# Side-chain edits in a minibinder against cyclic pyranopterin monophosphate synthase

The target is cyclic pyranopterin monophosphate synthase, with the sequence: MSNFTHINKDNNPKMVDVSDKKTTKRTATAKATLFLGKEILSHFTNDELITKKGPVFQTAIIAGIQGVKKTSELIPMCHPLLINGVDVDIKIADSETIEVFCKVTIEGKTGVEMEALTGVNITCLTIYDMCKSISQEIVIKEVRLLEKTGGKSDIKNG

The starting design is a 64-residue minibinder with the sequence: HRDNTPEAKERRVAAARRAADEIVDRMENGGIEVRMRNPGVTASTPAEFRAALERVAALIRAND

In silico complex, binder last:
């Protein structure tokens, strides 16, 4: 543990914030569930959903990656971070529902759960925007942190 | 559709291109690993992202 910051409470030799936080590989994975309905998903052919605004899944993933990178511009208490990895995955869960996953990786002292959560949210909002001309019944049903690793303790929520 | 004028389409193509070019640059020069996965498709190299961008741009421009 720290060997220095206990001196004080007041003449703090600046309690050296001996942050024993090590630079480690840290990850966070977020998941979103998005109801699209059969009308929208029946248009999925040849590996993509295409609407008047373009190819839905690939456009949304690009937007989600940008959302991860821009998290500190949107969430005021988040620090800018140099992200080392982003993995966005869209899966069709059934005839009406898709799941979106975003895993973010950093070599650093801070977790990236807000970045992962931002990634899935921006992906879902982009899908919503691109599909809303087909159906007015789109619902972002659930957004949650699924897993984080590499910090003080790991979490896995499903 | 207000979002389907030629000017709106070109703004969307330009935005998508800027985002994807930035991602590819970071993959080639900045040490970031990026993976895009959707049913039937995986892109995880700069070349694959460039191909995805060109497909996105072409579909936006062709769409009425």
């Amino acid at each position: 543990m720290s060997n220095f910051t206990h001196i004080n409470k007041d003449n703090n030799p600046k309690m050296v914030d001996v942050s024993d936080k090590k630079t480690t590989k840290r990850t966070a994975t977020a998941k979103a569930t998005l109801f699209l309905g059969k009308e929208i998903l029946s248009h999925f052919t040849n590996d993509e959903l295409i609407t008047k605004k373009g190819p839905v899944f690939q456009t949304a993933i690009i937007a989600g990656i940008q959302g991860v990178k821009k998290t500190s511009e949107l969430i005021p208490m988040c620090h800018p971070l140099l992200i080392n990895g982003v993995d966005v995955d869209i899966k069709i869960a059934d005839s009406e529902t898709i799941e979106v996953f975003c895993k973010v990786t950093i070599e650093g002292k801070t977790g990236v759960e807000m970045e992962a959560l931002t990634g899935v949210n921006i992906t879902c909002l982009t899908i919503y925007d691109m599909c809303k001309s087909i159906s007015q019944e789109i619902v972002i049903k659930e957004v949650r942190l699924l897993e984080k690793t590499g910090g003080k303790s790991d979490i896995k929520n499903g | 559709h207000r979002d389907n004028t030629p000017e709106a389409k070109e703004r969307r193509v330009a935005a998508a291109r800027r985002a994807a070019d930035e991602i590819v640059d970071r993959m080639e020069n900045g040490g970031i690993e990026v993976r895009m996965r959707n049913p039937g498709v995986t892109a995880s190299t700069p070349a694959e992202f460039r191909a995805a961008l060109e497909r996105v741009a072409a579909l936006i421009r062709a769409n009425d």

All structures and effects on binding described here are inferred by computation, and none has been measured.

## The second helix and the first strand

The first design has glutamate in place of Leu59, a residue of the binder's second helix that rests against target Ile50 and Pro55. The edit is predicted to be neutral for binding, and leucine stays. Glutamate lies against the same residues, probably because its methylene groups can stand in for part of the leucine while its carboxylate remains solvated.

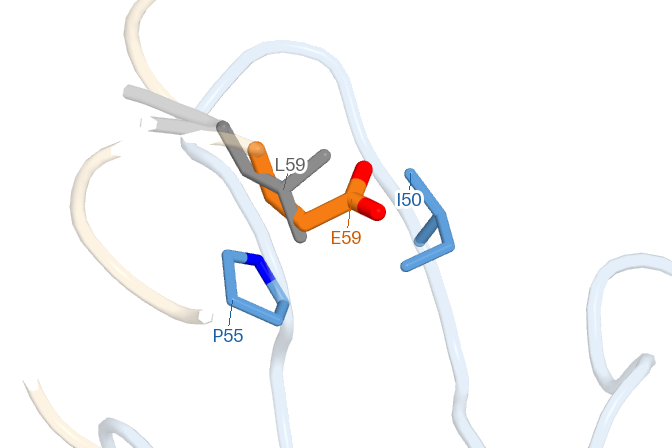
Glutamate (orange) in place of binder Leu59 (gray), with target Ile50 and Pro55 in blue. The close-ups each come from a single predicted structure, whose polar contacts are dashed; the description keeps to bonds found in a majority of the models.

The next design puts tyrosine in place of Met36, which extends from the binder's first strand to target Gln58 and Ile61. Predicted binding by this variant falls far behind that of the best design so far, and methionine is retained. The variant cannot be placed on the target with confidence, so its contacts are unknown. One possibility is that a rigid ring does not fit a space into which methionine can bend.

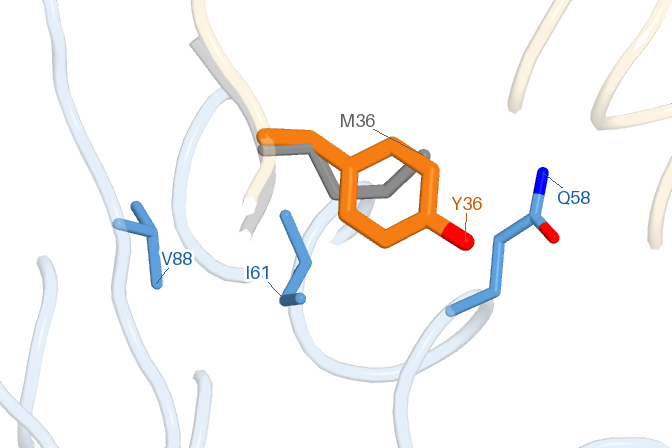
Tyrosine in place of binder Met36, with target Gln58, Ile61 and Val88.

## The first helix and the second strand

Another design has asparagine in place of Ala19, whose methyl group on the binder's first helix sits against target Gln66. Making this edit in the best design so far is expected to loosen its grip on the target, so alanine remains. Again there is no reliable model of the complex. The helix may approach Gln66 too closely to admit a larger, polar side chain.

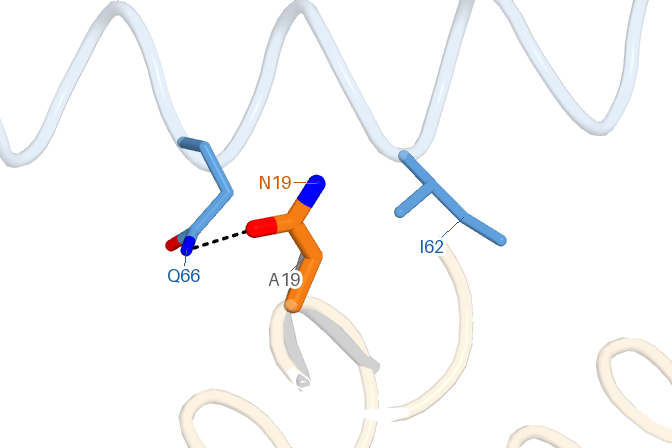
Asparagine in place of binder Ala19, with target Ile62 and Gln66.

Consider lysine in place of Val41, a residue of the binder's second strand that only grazes target Asp47 and Gln58. Relative to the best design so far, the computed affinity is neither raised nor lowered, and the edit is set aside. Lysine lies against Asp47 but forms no salt bridge in the model. Any attraction between the charges may be offset by the cost of restraining a flexible, well-hydrated side chain.

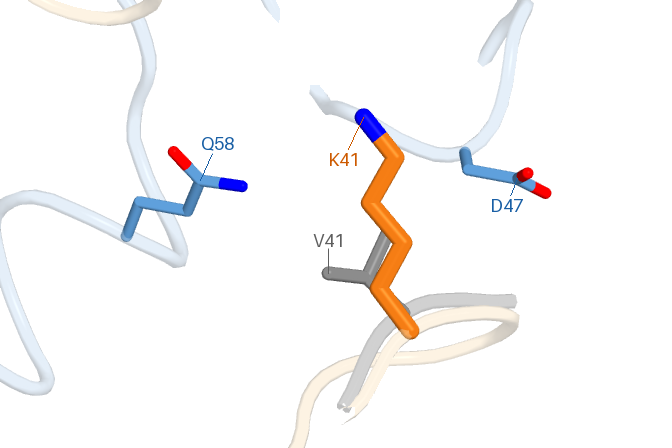
Lysine in place of binder Val41, with target Asp47 and Gln58.

Back on the binder's first helix, a design has valine in place of Ala16, which makes no lasting contact with the target. Against the best design so far, the predicted advantage in binding goes to the variant by a large margin, and Val16 is carried forward. Valine makes light contact with target Thr59 and Ile62. Its branched hydrocarbon may help shield this part of the target helix from water, although such faint contacts do not explain the size of the gain.

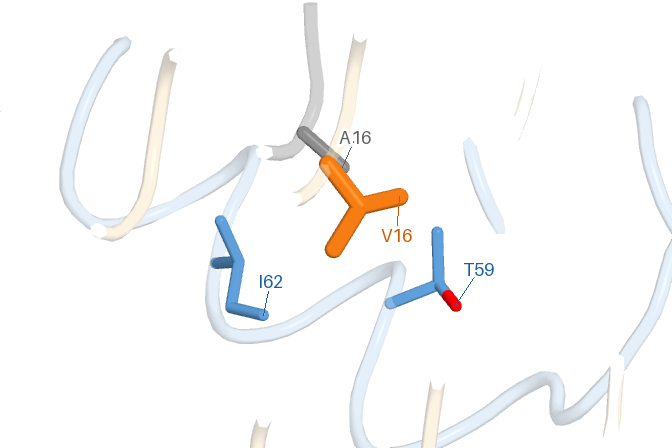
Valine in place of binder Ala16, with target Thr59 and Ile62.

## The binder's loops and the end of the first strand

The following design puts valine in place of Arg2, which lies in the binder's N-terminal loop and has no consistent partner on the target. This binder is predicted to outbind the best design so far, and it takes over that role. Val2 settles against target Lys52 and Lys53, and binder Asn4 gains a hydrogen bond to the backbone of Lys52. Elsewhere, binder Glu22 loses its salt bridge with target Lys69. Removing a positive charge probably lets the loop approach Lys52 and Lys53, whose aliphatic stems offer a suitable surface for valine.

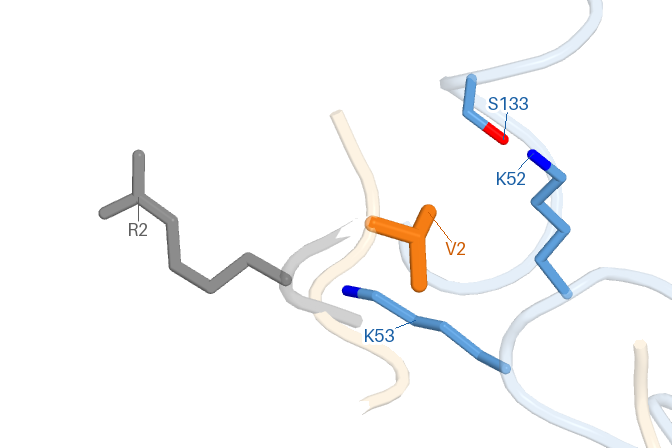
Valine in place of binder Arg2, with the earlier binder superimposed on the new pose and target Lys52, Lys53 and Ser133 shown.

In the loop after the binder's first strand, a design has histidine in place of Gly40, which just brushes target Asp47. The edit is a predicted loss for binding, and glycine is kept. Histidine rests on Asp47 and binder Val56 gains contact with target Gln58, while binder Asn38 loses its hydrogen bond to the Asp47 backbone and its contact with target Ile61. These exchanges need not be the cause, since the turn may simply require a backbone conformation that glycine adopts more easily.

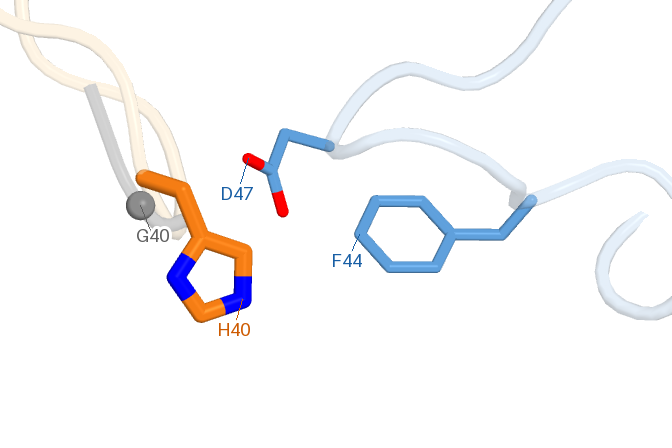
Histidine in place of binder Gly40, with target Phe44 and Asp47.

The next edit is glycine in place of Asn38 at the end of the binder's first strand, where asparagine bonds to the backbone of target Asp47 and touches Phe57 and Ile61. Modelled binding by the variant resembles that of the best design so far, so the edit is not adopted. Glycine only skims target Asp89 and Ile90. Binder Pro39 gains contact with target Ile90, binder Val41 meets target Gln58 as binder Met36 leaves it, and binder Arg55 forms a salt bridge with target Glu48. The asparagine side chain thus appears dispensable, perhaps because other contacts compensate.

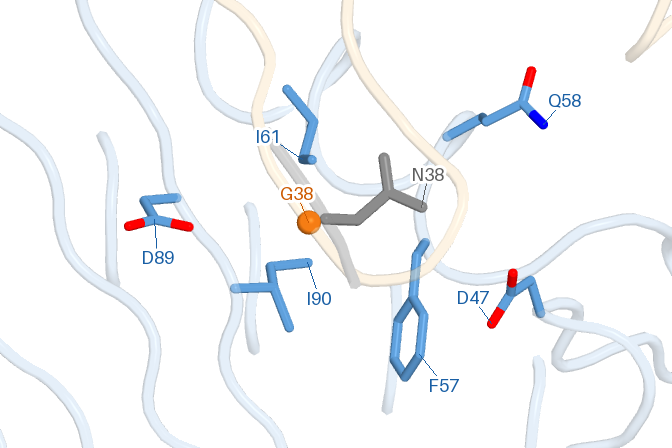
Glycine in place of binder Asn38, with target Asp47, Phe57, Gln58, Ile61, Asp89 and Ile90.

## The helical faces

On the binder's first helix, a design has tyrosine in place of Glu22, which forms a hydrogen bond with target Gln66. Grafting this edit onto the best design so far weakens its predicted hold on the target, and glutamate stays. Tyrosine lies against target Lys69, and the bond to Gln66 is gone. Contact with a mobile lysine is probably a poor substitute for a well-placed hydrogen bond.

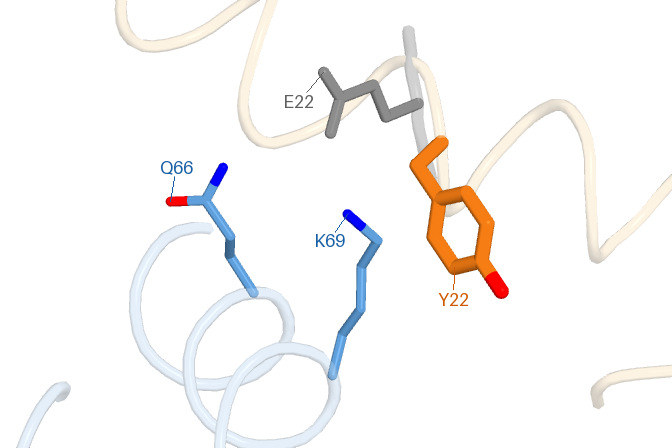
Tyrosine in place of binder Glu22, with target Gln66 and Lys69.

Now consider tyrosine in place of Leu59, the binder's second-helix contact with target Ile50 and Pro55. The expected affinity is lower than that of the best design so far, and the edit is dropped. Tyrosine touches the same residues, so the contacts alone do not explain the loss. Since glutamate is tolerated here, the bulk and rigidity of the ring are likelier causes than its polar hydroxyl.

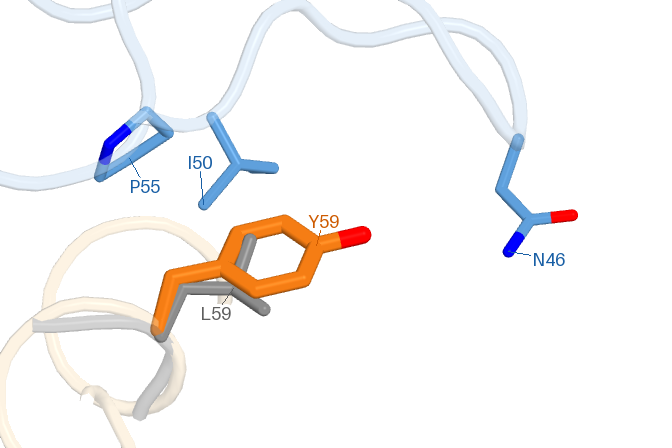
Tyrosine in place of binder Leu59, with target Asn46, Ile50 and Pro55.

Glutamine in place of binder Glu22 removes the charge from the side chain that bonds to target Gln66 while preserving its shape. In predicted binding, the comparison with the best design so far is a tie, and Glu22 remains. Glutamine keeps the hydrogen bond. Taken with the tyrosine variant, this suggests that the bond to Gln66 matters more at this position than a negative charge does.

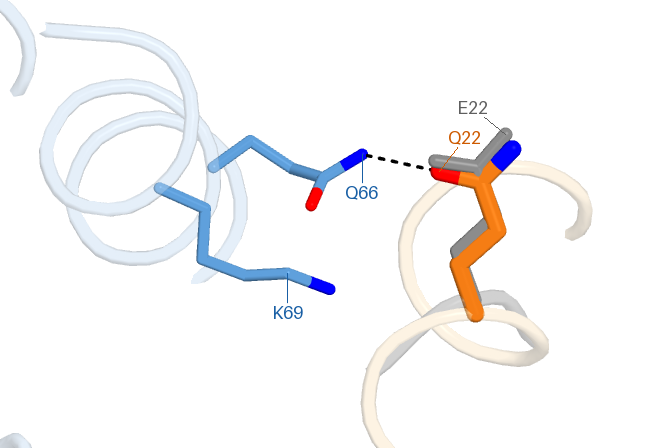
Glutamine in place of binder Glu22, with target Gln66 and Lys69.

## The C-terminal region and the paired strand

In the binder's C-terminal loop, a design has valine in place of Asn63, which rests on target Lys52 and forms hydrogen bonds with the backbone of Thr51 and Lys52. The binder with valine is computed to outbind the best design so far, and the edit is kept. Val63 gives up those bonds but stays against Lys52, while binder Asn38 gains a hydrogen bond to target Gln58. Hydrogen bonds at an interface rim compete with water, so a nonpolar contact with the lysine may be worth more, as at binder position 2.

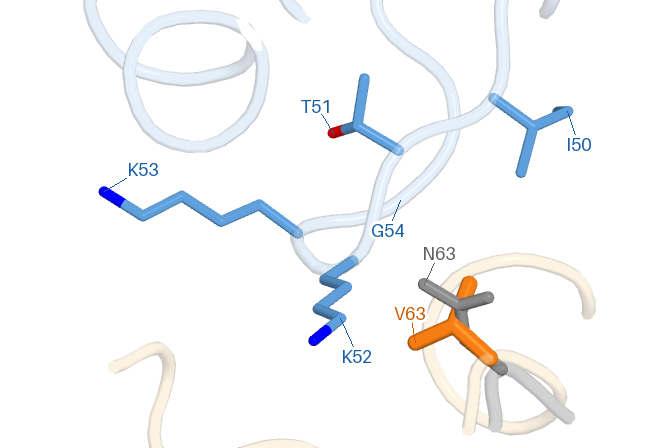
Valine in place of binder Asn63, with target Ile50, Thr51, Lys52, Lys53 and Gly54.

The next design combines valine in place of Ile32 with alanine in place of Asn38. Binder Ile32, just before the first strand, lies against target Ile83 and Asn84. Binder Asn38 touches target Phe57 and Ile61 and bonds to Gln58 and the Asp47 backbone. Together the edits are a predicted gain for binding, and both are carried forward.

Val32 has only glancing contact with target Ile83, Asn84 and Gly85, and Ala38 keeps the contact with Phe57. Binder Ile23 now also reaches target Ile62 and Gln66, and binder Val41 rests on target Gln58. Smaller side chains at both ends of the strand may let the binder seat more closely, but neither edit can be credited alone.

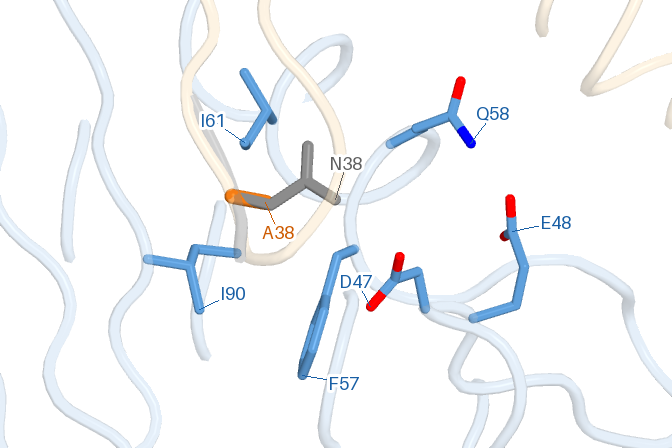
Alanine in place of binder Asn38, with target Asp47, Glu48, Phe57, Gln58, Ile61 and Ile90.

On the binder's second helix, a design pairs glutamine in place of Ala52 with methionine in place of Leu59. Ala52 scarcely reaches target Gln58, while Leu59 covers target Ile50 and Pro55. Predicted binding is similar to that of the best design so far, and neither edit is retained. Gln52 remains marginal to the interface, and Met59 keeps the leucine's partners while extending to target Glu48. This fits a tolerance for flexible, nonaromatic side chains at position 59, although the edits could mask each other.

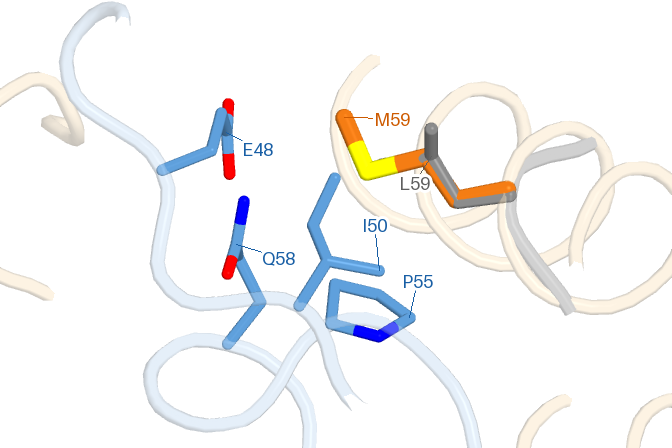
Methionine in place of binder Leu59, with target Glu48, Ile50, Pro55 and Gln58.

Within the binder's first strand, a design has lysine in place of Arg35, which lies over target Asp87 and forms backbone hydrogen bonds with target Val86 and Val88. Adding this edit to the best design so far leaves its modelled grip unchanged, and arginine stays. Lysine reproduces the same contacts, presumably because strand pairing relies on the backbone and either long, positive side chain suits the neighbouring aspartate.

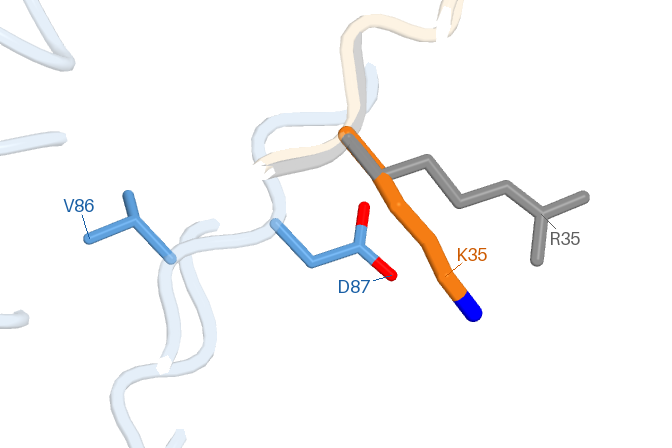
Lysine in place of binder Arg35, with target Val86 and Asp87.

Another design has histidine in place of Glu33 and tyrosine in place of Pro39. Binder Glu33 pairs through its backbone with target Asn84 and Val86, and binder Pro39, just past the strand, nestles against target Phe44, Phe57 and Ile92. This binder is predicted to underperform the best design so far, and both edits are discarded.

His33 preserves the backbone pairing. Tyr39 keeps the proline's partners, adds target Asp47 and Lys91, and forms a hydrogen bond with the backbone of Ile92. Losing proline's rigidity may cost more than these contacts return, but the effect cannot be separated from that of replacing Glu33.

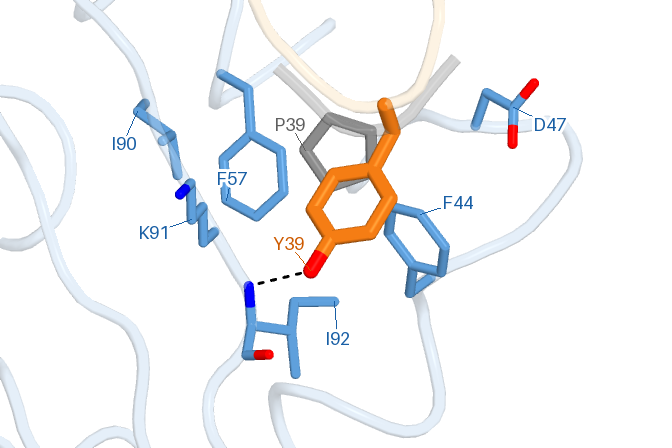
Tyrosine in place of binder Pro39, with target Phe44, Asp47, Phe57, Ile90, Lys91 and Ile92.

## What the target asks of a binder

The best design of the series has valine in place of Arg2, Ala16, Ile32 and Asn63, and alanine in place of Asn38. It is predicted to bind far better than the starting design, and its interface is modelled with confidence.

Its sequence is: HVDNTPEAKERRVAAVRRAADEIVDRMENGGVEVRMRAPGVTASTPAEFRAALERVAALIRAVD

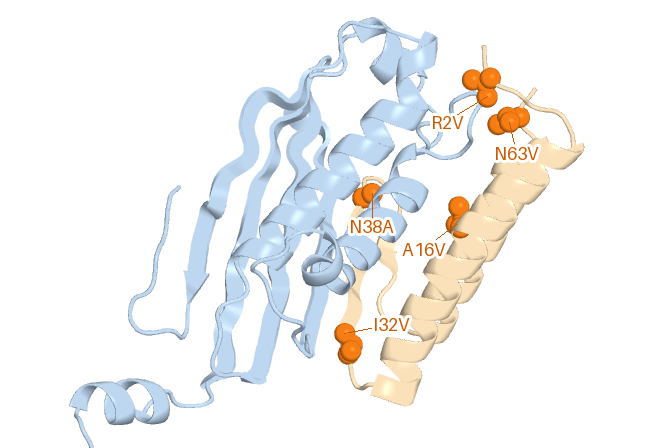
The whole final complex, with the target in pale blue, the binder in pale orange and the side chains that differ from the start as orange spheres.

The predictions favor a binder whose strand pairs through the backbone of positions 33, 35 and 37 with the target segment from Asn84 to Ile90. Arginine or lysine serves at position 35, and binder Arg37 forms salt bridges with target Asp87 and Asp89. Alongside, the binder's nonpolar Ile23, Val34, Met36, Phe49 and Val56 cover the target helix, and Pro39 meets target Phe44, Phe57 and Ile92. On the binder's first helix, the predictions favor valine at 16, alanine at 19, and glutamate or glutamine at 22 to bond with target Gln66.

Near target Lys52 and Lys53, they favor valine at binder positions 2 and 63 over arginine and asparagine, respectively. Position 59 is suited by leucine or a flexible chain of similar size, and the smaller Val32 and Ala38 are favored as a pair. The predictions argue against tyrosine at 22, 59 and especially 36, against replacing Ala19 with asparagine or Gly40 with histidine, and against combining His33 with Tyr39. Overall, they favor compact nonpolar side chains around a paired strand over the introduction of large rings, even where a ring touches more of the target.